Client: The target is the serine/threonine phosphatase Stp from Bacillota: MRVYAATDIGRVRPINEDSFYAPKPGERFCAVADGMGGHNAGEVASALAIRALEEELTGSALPPEEALKRAVERANAEILKVSREKEECAGMGTTLTALYMDGKTAHIAQVGDSRAYLVRNRAILQVTTDHTLVEEMVLSGLITPSEALTHPKRNYITRALGTNERVEPDILRLDMLPGDLFLLCSDGLSNMLTERDMLDILLSGMRLEDKLHTLIERALHRGGHDNITALLVPFEEAPK

The starting design is a 69-residue minibinder: MRYRIRIRVEEDIDESVLSPRFGPAGYIPVLPWPGAIEAQPSLSEEAKAALEAFARENPAVKVEIEELP

This is the structural model for those sequences.
Amino acid sequence: MRVYAATDIGRVRPINEDSFYAPKPGERFCAVADGMGGHNAGEVASALAIRALEEELTGSALPPEEALKRAVERANAEILKVSREKEECAGMGTTLTALYMDGKTAHIAQVGDSRAYLVRNRAILQVTTDHTLVEEMVLSGLITPSEALTHPKRNYITRALGTNERVEPDILRLDMLPGDLFLLCSDGLSNMLTERDMLDILLSGMRLEDKLHTLIERALHRGGHDNITALLVPFEEAPK
Amino acid sequence: MRYRIRIRVEEDIDESVLSPRFGPAGYIPVLPWPGAIEAQPSLSEEAKAALEAFARENPAVKVEIEELP
């Protein structure tokens, strides 16, 4: 599995609280985590989530969905443990968007408002659902999707690792086609760039590495208000 | 209630029925072209009914819903 990854502190934040995992040779998983909490605590939370994911998925014999669920449970437990042992880490948490490729099948675990997008047929689709207050209000019929875009609490996350004893990830499975591309990102990218902005870059004739750097630079140019992390994951078919 | 939901699209769908972000399901993305997504969401009875109504209005969309324990 080949992954192109980049992270940037942005133009405003004093530290980078995002973390990501890029697979080692032979590995089939990657992830982005967007940490939150007081002074440095978000960095601890996101790093713990990535470490727990790596430790659980590396060499796992479990079916991908079970392995992802266990990784989420482990990450949540480890973040809670540290948050209780260290006062400076109290209340810390992180998002997690993880992708596991098993042959032609993609498995995704989602907690929070980091995102996975699928690029196929010259279109882009967000395949994950944000775990935010406004998304829950839209789904319950309290507000429209249009009202959610400008809602005062549009940035309120309703699920995160390290906040409750139990966390329920969204688990997704989809079949891959030749030419498919995943984009995984923290909200530092998706709050600065529209889907049209992303698609125009991703459909360009540039190399994937240059597309990735262009996404980051464009988000910085648009203000760079938050930490920015992005992973590009081309679907690579095994030879027949 | 938690469900295992598989949404299979059998032919291209006009993206206008999926705008601004999702079809009437709102909880699981619907592909605008052939393919399937499977998810394990929690749905209210209203959300489940909306998904079923969407599938009836769009013959290209097949929805399988299984209640989880």

Where does it sit?

Consultant: Its second strand pairs with a target strand at R173, near target E65 and K69. A long binder loop crosses target L125 and V127 and reaches the helix bearing E135 and L139. All structures and binding changes here are computed predictions, not laboratory measurements.

Client: The first trial is P32F, at a loop proline that grazes target L125. Does it reduce the binder's predicted affinity?

Consultant: Yes, it reduces it. The variant has no reliable pose, so contacts cannot explain the loss. Proline restricts the backbone and may help shape this loop.

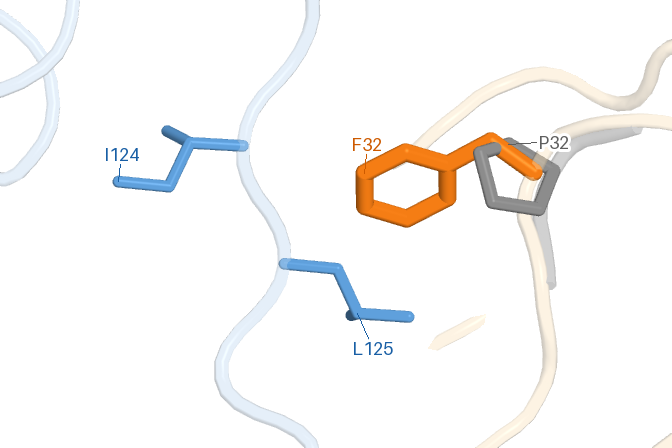
P32F beside target I124 and L125, with the old side chain gray, the new one orange and target residues blue. Each close-up shows one of several predicted models, with close polar atoms joined by dashes; the text goes by what most predictions agree on, which may be fewer bonds.

Client: Binder R21, in the loop, forms a salt bridge with target E135, while strand residue A39 brushes target I171 and L172. Would R21M+A39S bind weaker than the parent sequence, or stronger?

Consultant: Weaker, the prediction says, with no dependable placement. Losing the charge pair could be responsible, but the two substitutions cannot be separated.

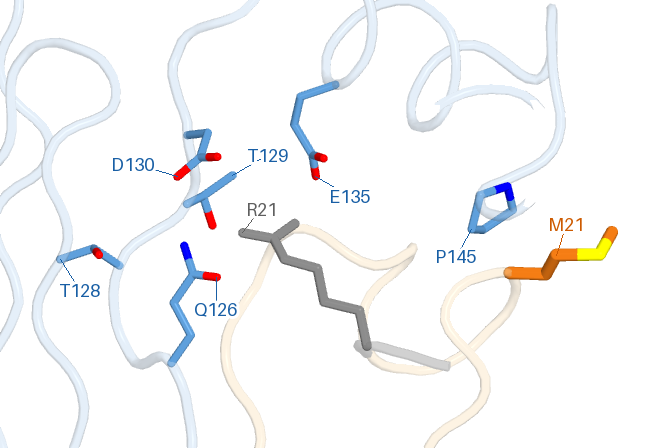
R21M laid onto the earlier pose, near target T129, D130 and E135.

Client: Loop residue W33 rests against target R120, N121 and A123, and P41, in the binder's second strand, has no lasting contact. Does W33F+P41I make this a weaker binder?

Consultant: No, a far stronger one by prediction, and it becomes the parent sequence. F33 keeps target R120 and N121, and I41 lies against target D170. Binder R2 gains a hydrogen bond to the backbone of target P169, although R2 and R6 now approach like charges, target R159 and R173. Proline lacks a backbone NH, so replacing it may regularize the strand, but either substitution could supply the gain.

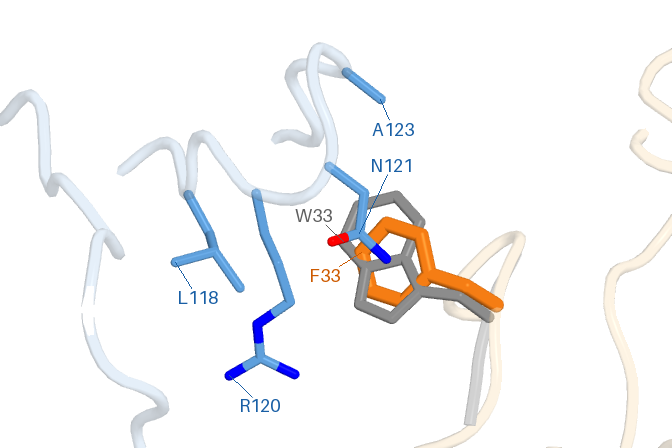
W33F among target L118, R120, N121 and A123.

Client: Loop residue Y27 leans on target L139, and its backbone hydrogen-bonds to target T129. Does Y27T reduce affinity?

Consultant: No, it leaves predicted affinity about as is, and the parent sequence stays. T27 keeps the backbone bond and gives up the packing, suggesting that the ring is dispensable.

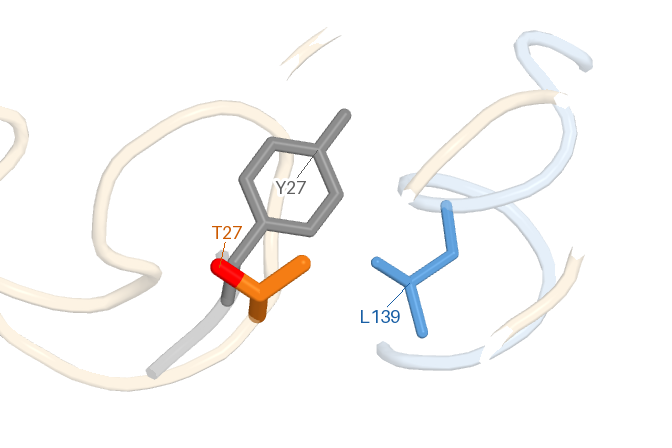
Y27T beside target L139.

Client: Loop residue G26 skims target T129, E135 and L139. Strand residue Q40 hydrogen-bonds to target E65 and K69, and meets target I171 through both backbone pairing and packing. Would G26H+Q40Y bind weaker or stronger?

Consultant: Far weaker, as modelled, and no trustworthy pose emerges. Histidine may not fit where glycine does, or tyrosine may disrupt glutamine's polar contacts.

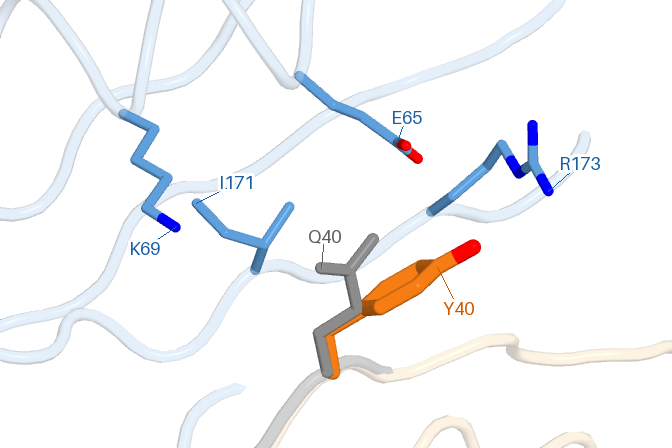
Q40Y with target E65, K69, I171 and R173.

Client: Y27M+E38Q replaces that tyrosine by target T129 and L139, along with a strand glutamate near target E65. E38 holds target R173 by backbone pairing, packing and a salt bridge. Does this make a weaker binder?

Consultant: Yes, a far weaker one is predicted. M27 retains the tyrosine's contacts and adds a backbone hydrogen bond to target E135, whereas Q38 keeps only the backbone pairing. That points toward the lost charge, without isolating it.

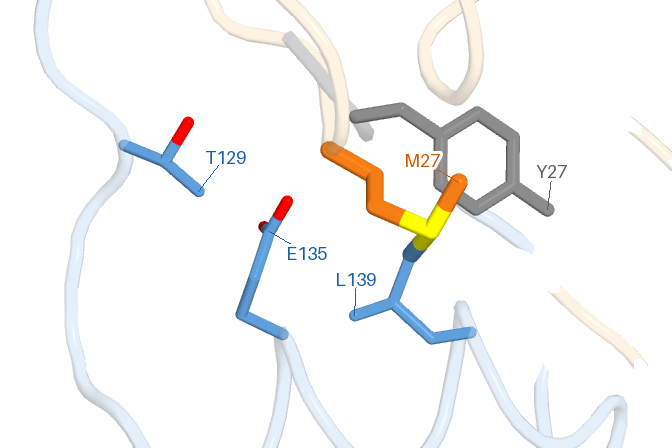
Y27M near target T129, E135 and L139.

Client: In the binder, loop L31 sits against target L125, and strand I41 against target D170. Does L31M+I41N reduce affinity?

Consultant: Yes, computed affinity drops sharply, and the placement becomes uncertain. Asparagine favors strands less than isoleucine does, and methionine is more flexible than leucine. Either might loosen the fit.

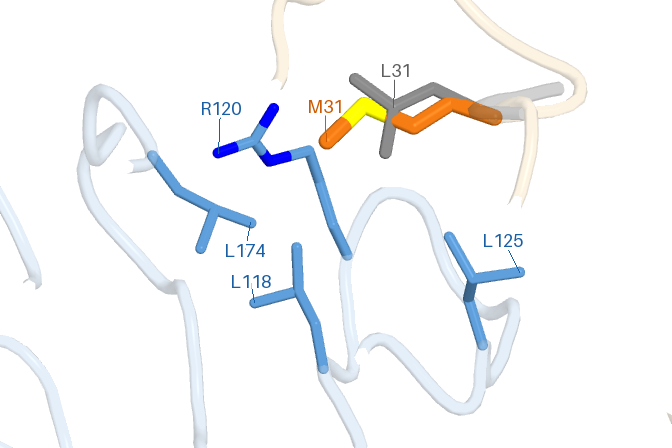
L31M among target L118, R120, L125 and L174.

Client: Q40E changes the glutamine that contacts target E65, K69 and I171. Would it bind weaker than the parent sequence, or stronger?

Consultant: Probably neither; the predictions are roughly equal, so Q40 stays. E40 forms a salt bridge with target K69 and keeps the backbone pairing. Binder S42 gains a hydrogen bond to target E168, while binder R2 loses its salt bridge there. The gains and losses may cancel.

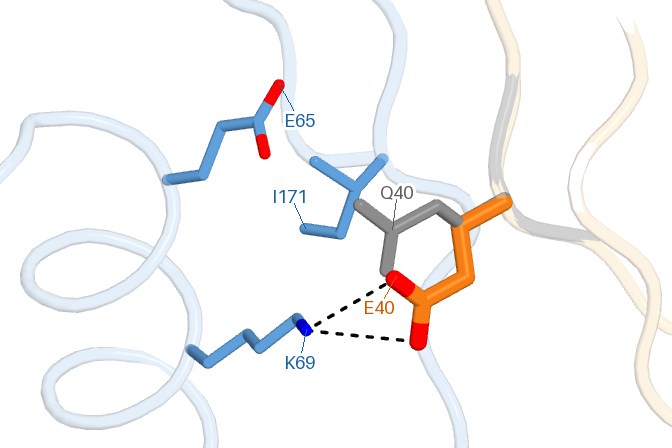
Q40E with target E65, K69 and I171.

Client: Strand residue A39 only just reaches target I171 and L172. Does A39M make this a weaker binder?

Consultant: No, a stronger one is expected, and it joins the parent sequence. M39 packs against target L172, plausibly because its longer nonpolar side chain spans a gap that alanine cannot. Binder Y27, E46 and A47 also gain packing on target E135, S140 and L139, respectively.

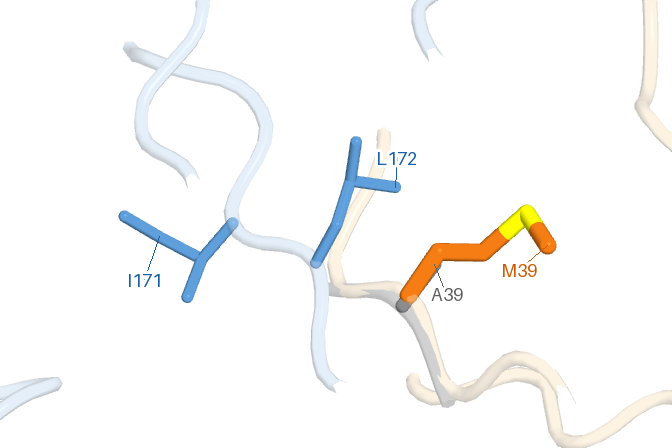
A39M beside target I171 and L172.

Client: Binder Y27 now touches target E135, V138 and L139, besides bonding to T129, and loop residue S44 grazes target S140. Does Y27T+S44P reduce affinity?

Consultant: No, it raises predicted affinity, and both substitutions carry forward. T27 keeps the backbone bond, hydrogen-bonds to target E135 and packs against E135 and L139. P44 settles on target L139 and S140, while binder E46 loses its packing on S140. Since Y27T alone is neutral in the earlier trial, proline may be the contributor, perhaps by stiffening the loop, though the parent sequence has since changed.

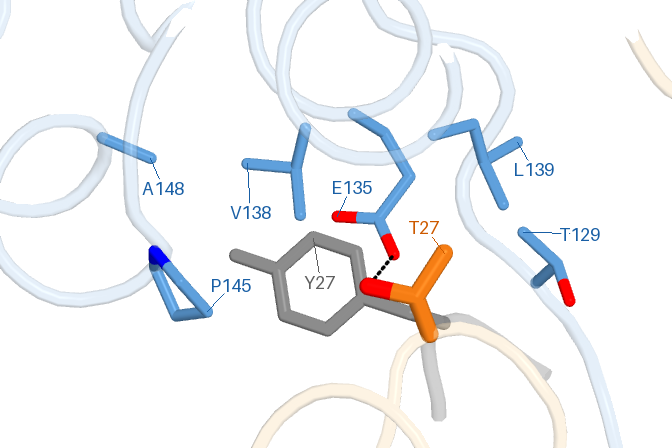
Y27T with target T129, E135, V138 and L139.

Client: Loop residue V30 brushes target L125, and E46, in the binder's helix, brushes target L139 and S140. Would V30E+E46D bind weaker or stronger?

Consultant: Much weaker, by prediction. E30 still hardly meets target L125, and D46 only skims S140, which explains little. Elsewhere the loop's contacts change: binder P20, R21 and P24 lose contacts with target P145, L139 and L125, while binder P32 and F33 gain packing. A charge near the nonpolar L125 may unsettle the loop.

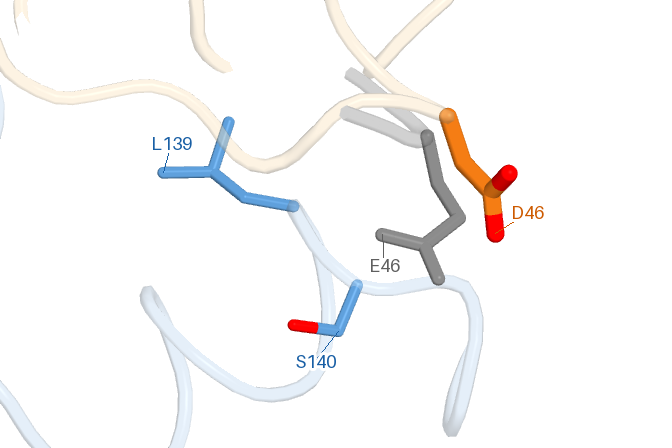
E46D near target L139 and S140.

Client: R4, in the binder's first strand, makes glancing contact with target E65. Does R4Y make a weaker binder?

Consultant: No, modelled binding is essentially unchanged, and R4 stays. Y4 finds no consistent partner, so this position seems peripheral.

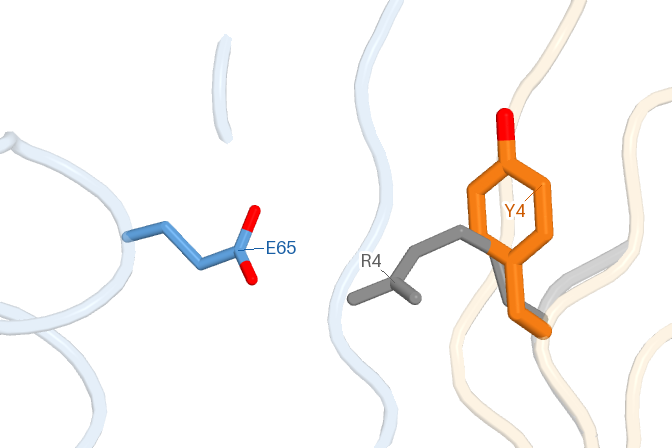
R4Y near target E65.

Client: E38L+E46S replaces the glutamate bridging to target R173 and the one at the edge of target L139 and S140. Does it reduce affinity?

Consultant: Yes, it greatly reduces predicted affinity. L38 keeps both backbone pairing and packing with target R173, but cannot form the salt bridge. S46 hydrogen-bonds to the backbone of target L139, and binder Q40 loses its packing on target I171. Packing at position 38 appears to be a poor replacement for charge.

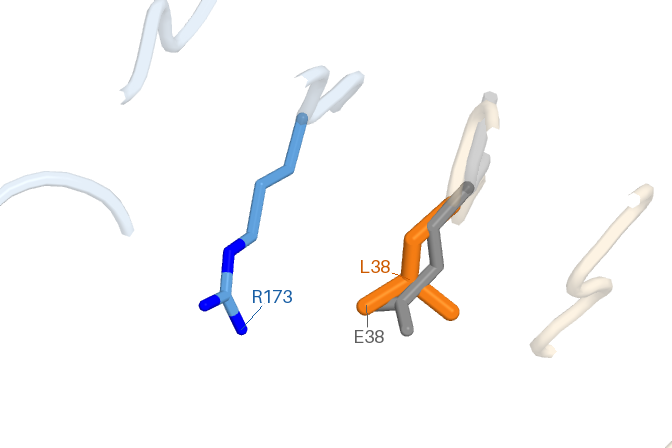
E38L beside target R173.

Client: E38Q+P44I alters that same partner of target R173, plus the proline resting on target L139 and S140. Would it bind weaker or stronger?

Consultant: Far weaker is the prediction, and the pose shifts. I44 still packs on both residues, but Q38 retains only backbone pairing. Binder R2, P20 and R21 lose contacts too. Every variant lacking E38 fares much worse, which implicates its salt bridge, although each carries a second substitution.

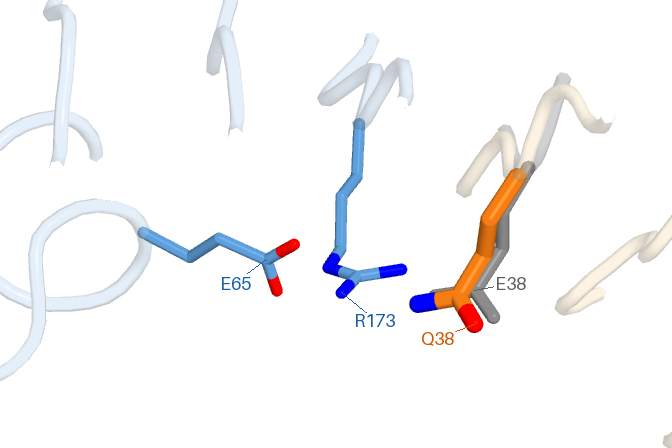
E38Q with target E65 and R173.

Client: Strand residue S42 lightly touches target D170. Does S42T make this a weaker binder?

Consultant: No, computed binding is about the same, so S42 remains. T42 merely grazes target R159 and D170; the extra methyl group apparently finds little to hold.

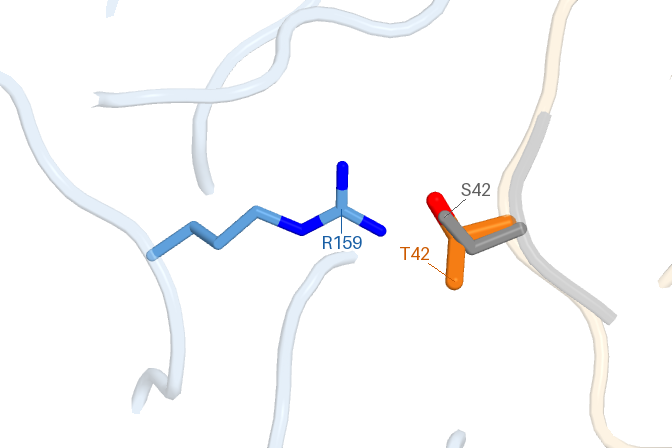
S42T near target R159.

Client: Q40L+P44S changes the glutamine bonded to target E65, K69 and I171, and the proline on target L139 and S140. Does it reduce affinity?

Consultant: Yes, predicted affinity falls steeply. L40 keeps the backbone pairing and packs against target E65 and I171, but loses the side-chain hydrogen bonds, while S44 scarcely reaches target S140. New contacts elsewhere, including a salt bridge from binder R4 to target E65, evidently do not compensate. The loss could come from either position.

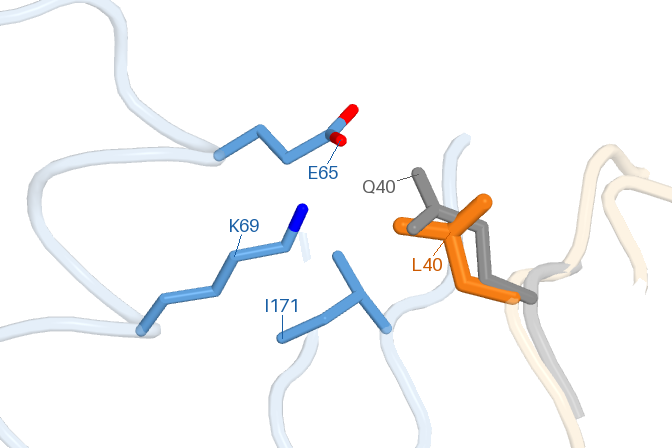
Q40L with target E65, K69 and I171.

Client: Which design comes out best overall?

Consultant: The one carrying Y27T+W33F+A39M+P41I+S44P, predicted to bind far better than the start, with a confidently modelled interface: MRYRIRIRVEEDIDESVLSPRFGPAGTIPVLPFPGAIEMQISLPEEAKAALEAFARENPAVKVEIEELP

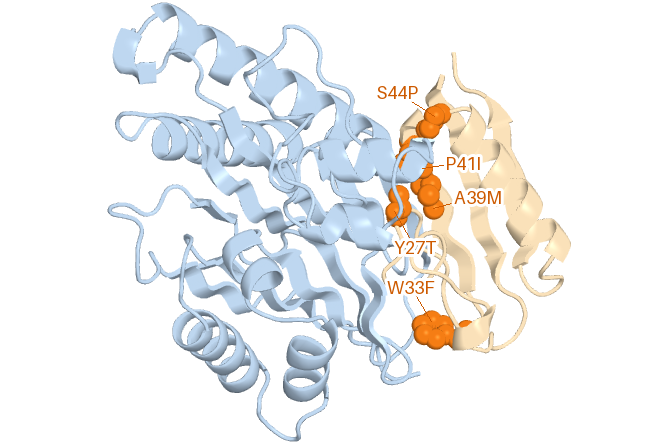
The final complex, with the target pale blue, the binder pale orange and side chains that differ from the start as orange spheres.

Client: What does this target want from a binder?

Consultant: The predictions favor a strand paired with target I171 and R173. Along it, they favor glutamate at binder position 38 for target R173, and glutamine or glutamate at 40 for target K69. Methionine improves on alanine at 39, although its packing on target L172 is not a steady feature of the final model. Isoleucine at 41 lies against target D170 and phenylalanine at 33 against target R120 and N121, with their benefit seen only together.

They also favor covering the target helix around L139 with binder R21, T27, I28, P44 and A47, and target L125 and V127 with the nonpolar loop residues P24, P29 and L31. Position 27 keeps its backbone hydrogen bond without a ring, and positions 4 and 42 tolerate the substitutions tried.

They disfavor phenylalanine in place of binder P32. On the less certain evidence of paired substitutions, they also disfavor removing the charge at 21 or 38, adding one at 30, putting leucine or tyrosine at 40, and using small polar residues at 41 or 44.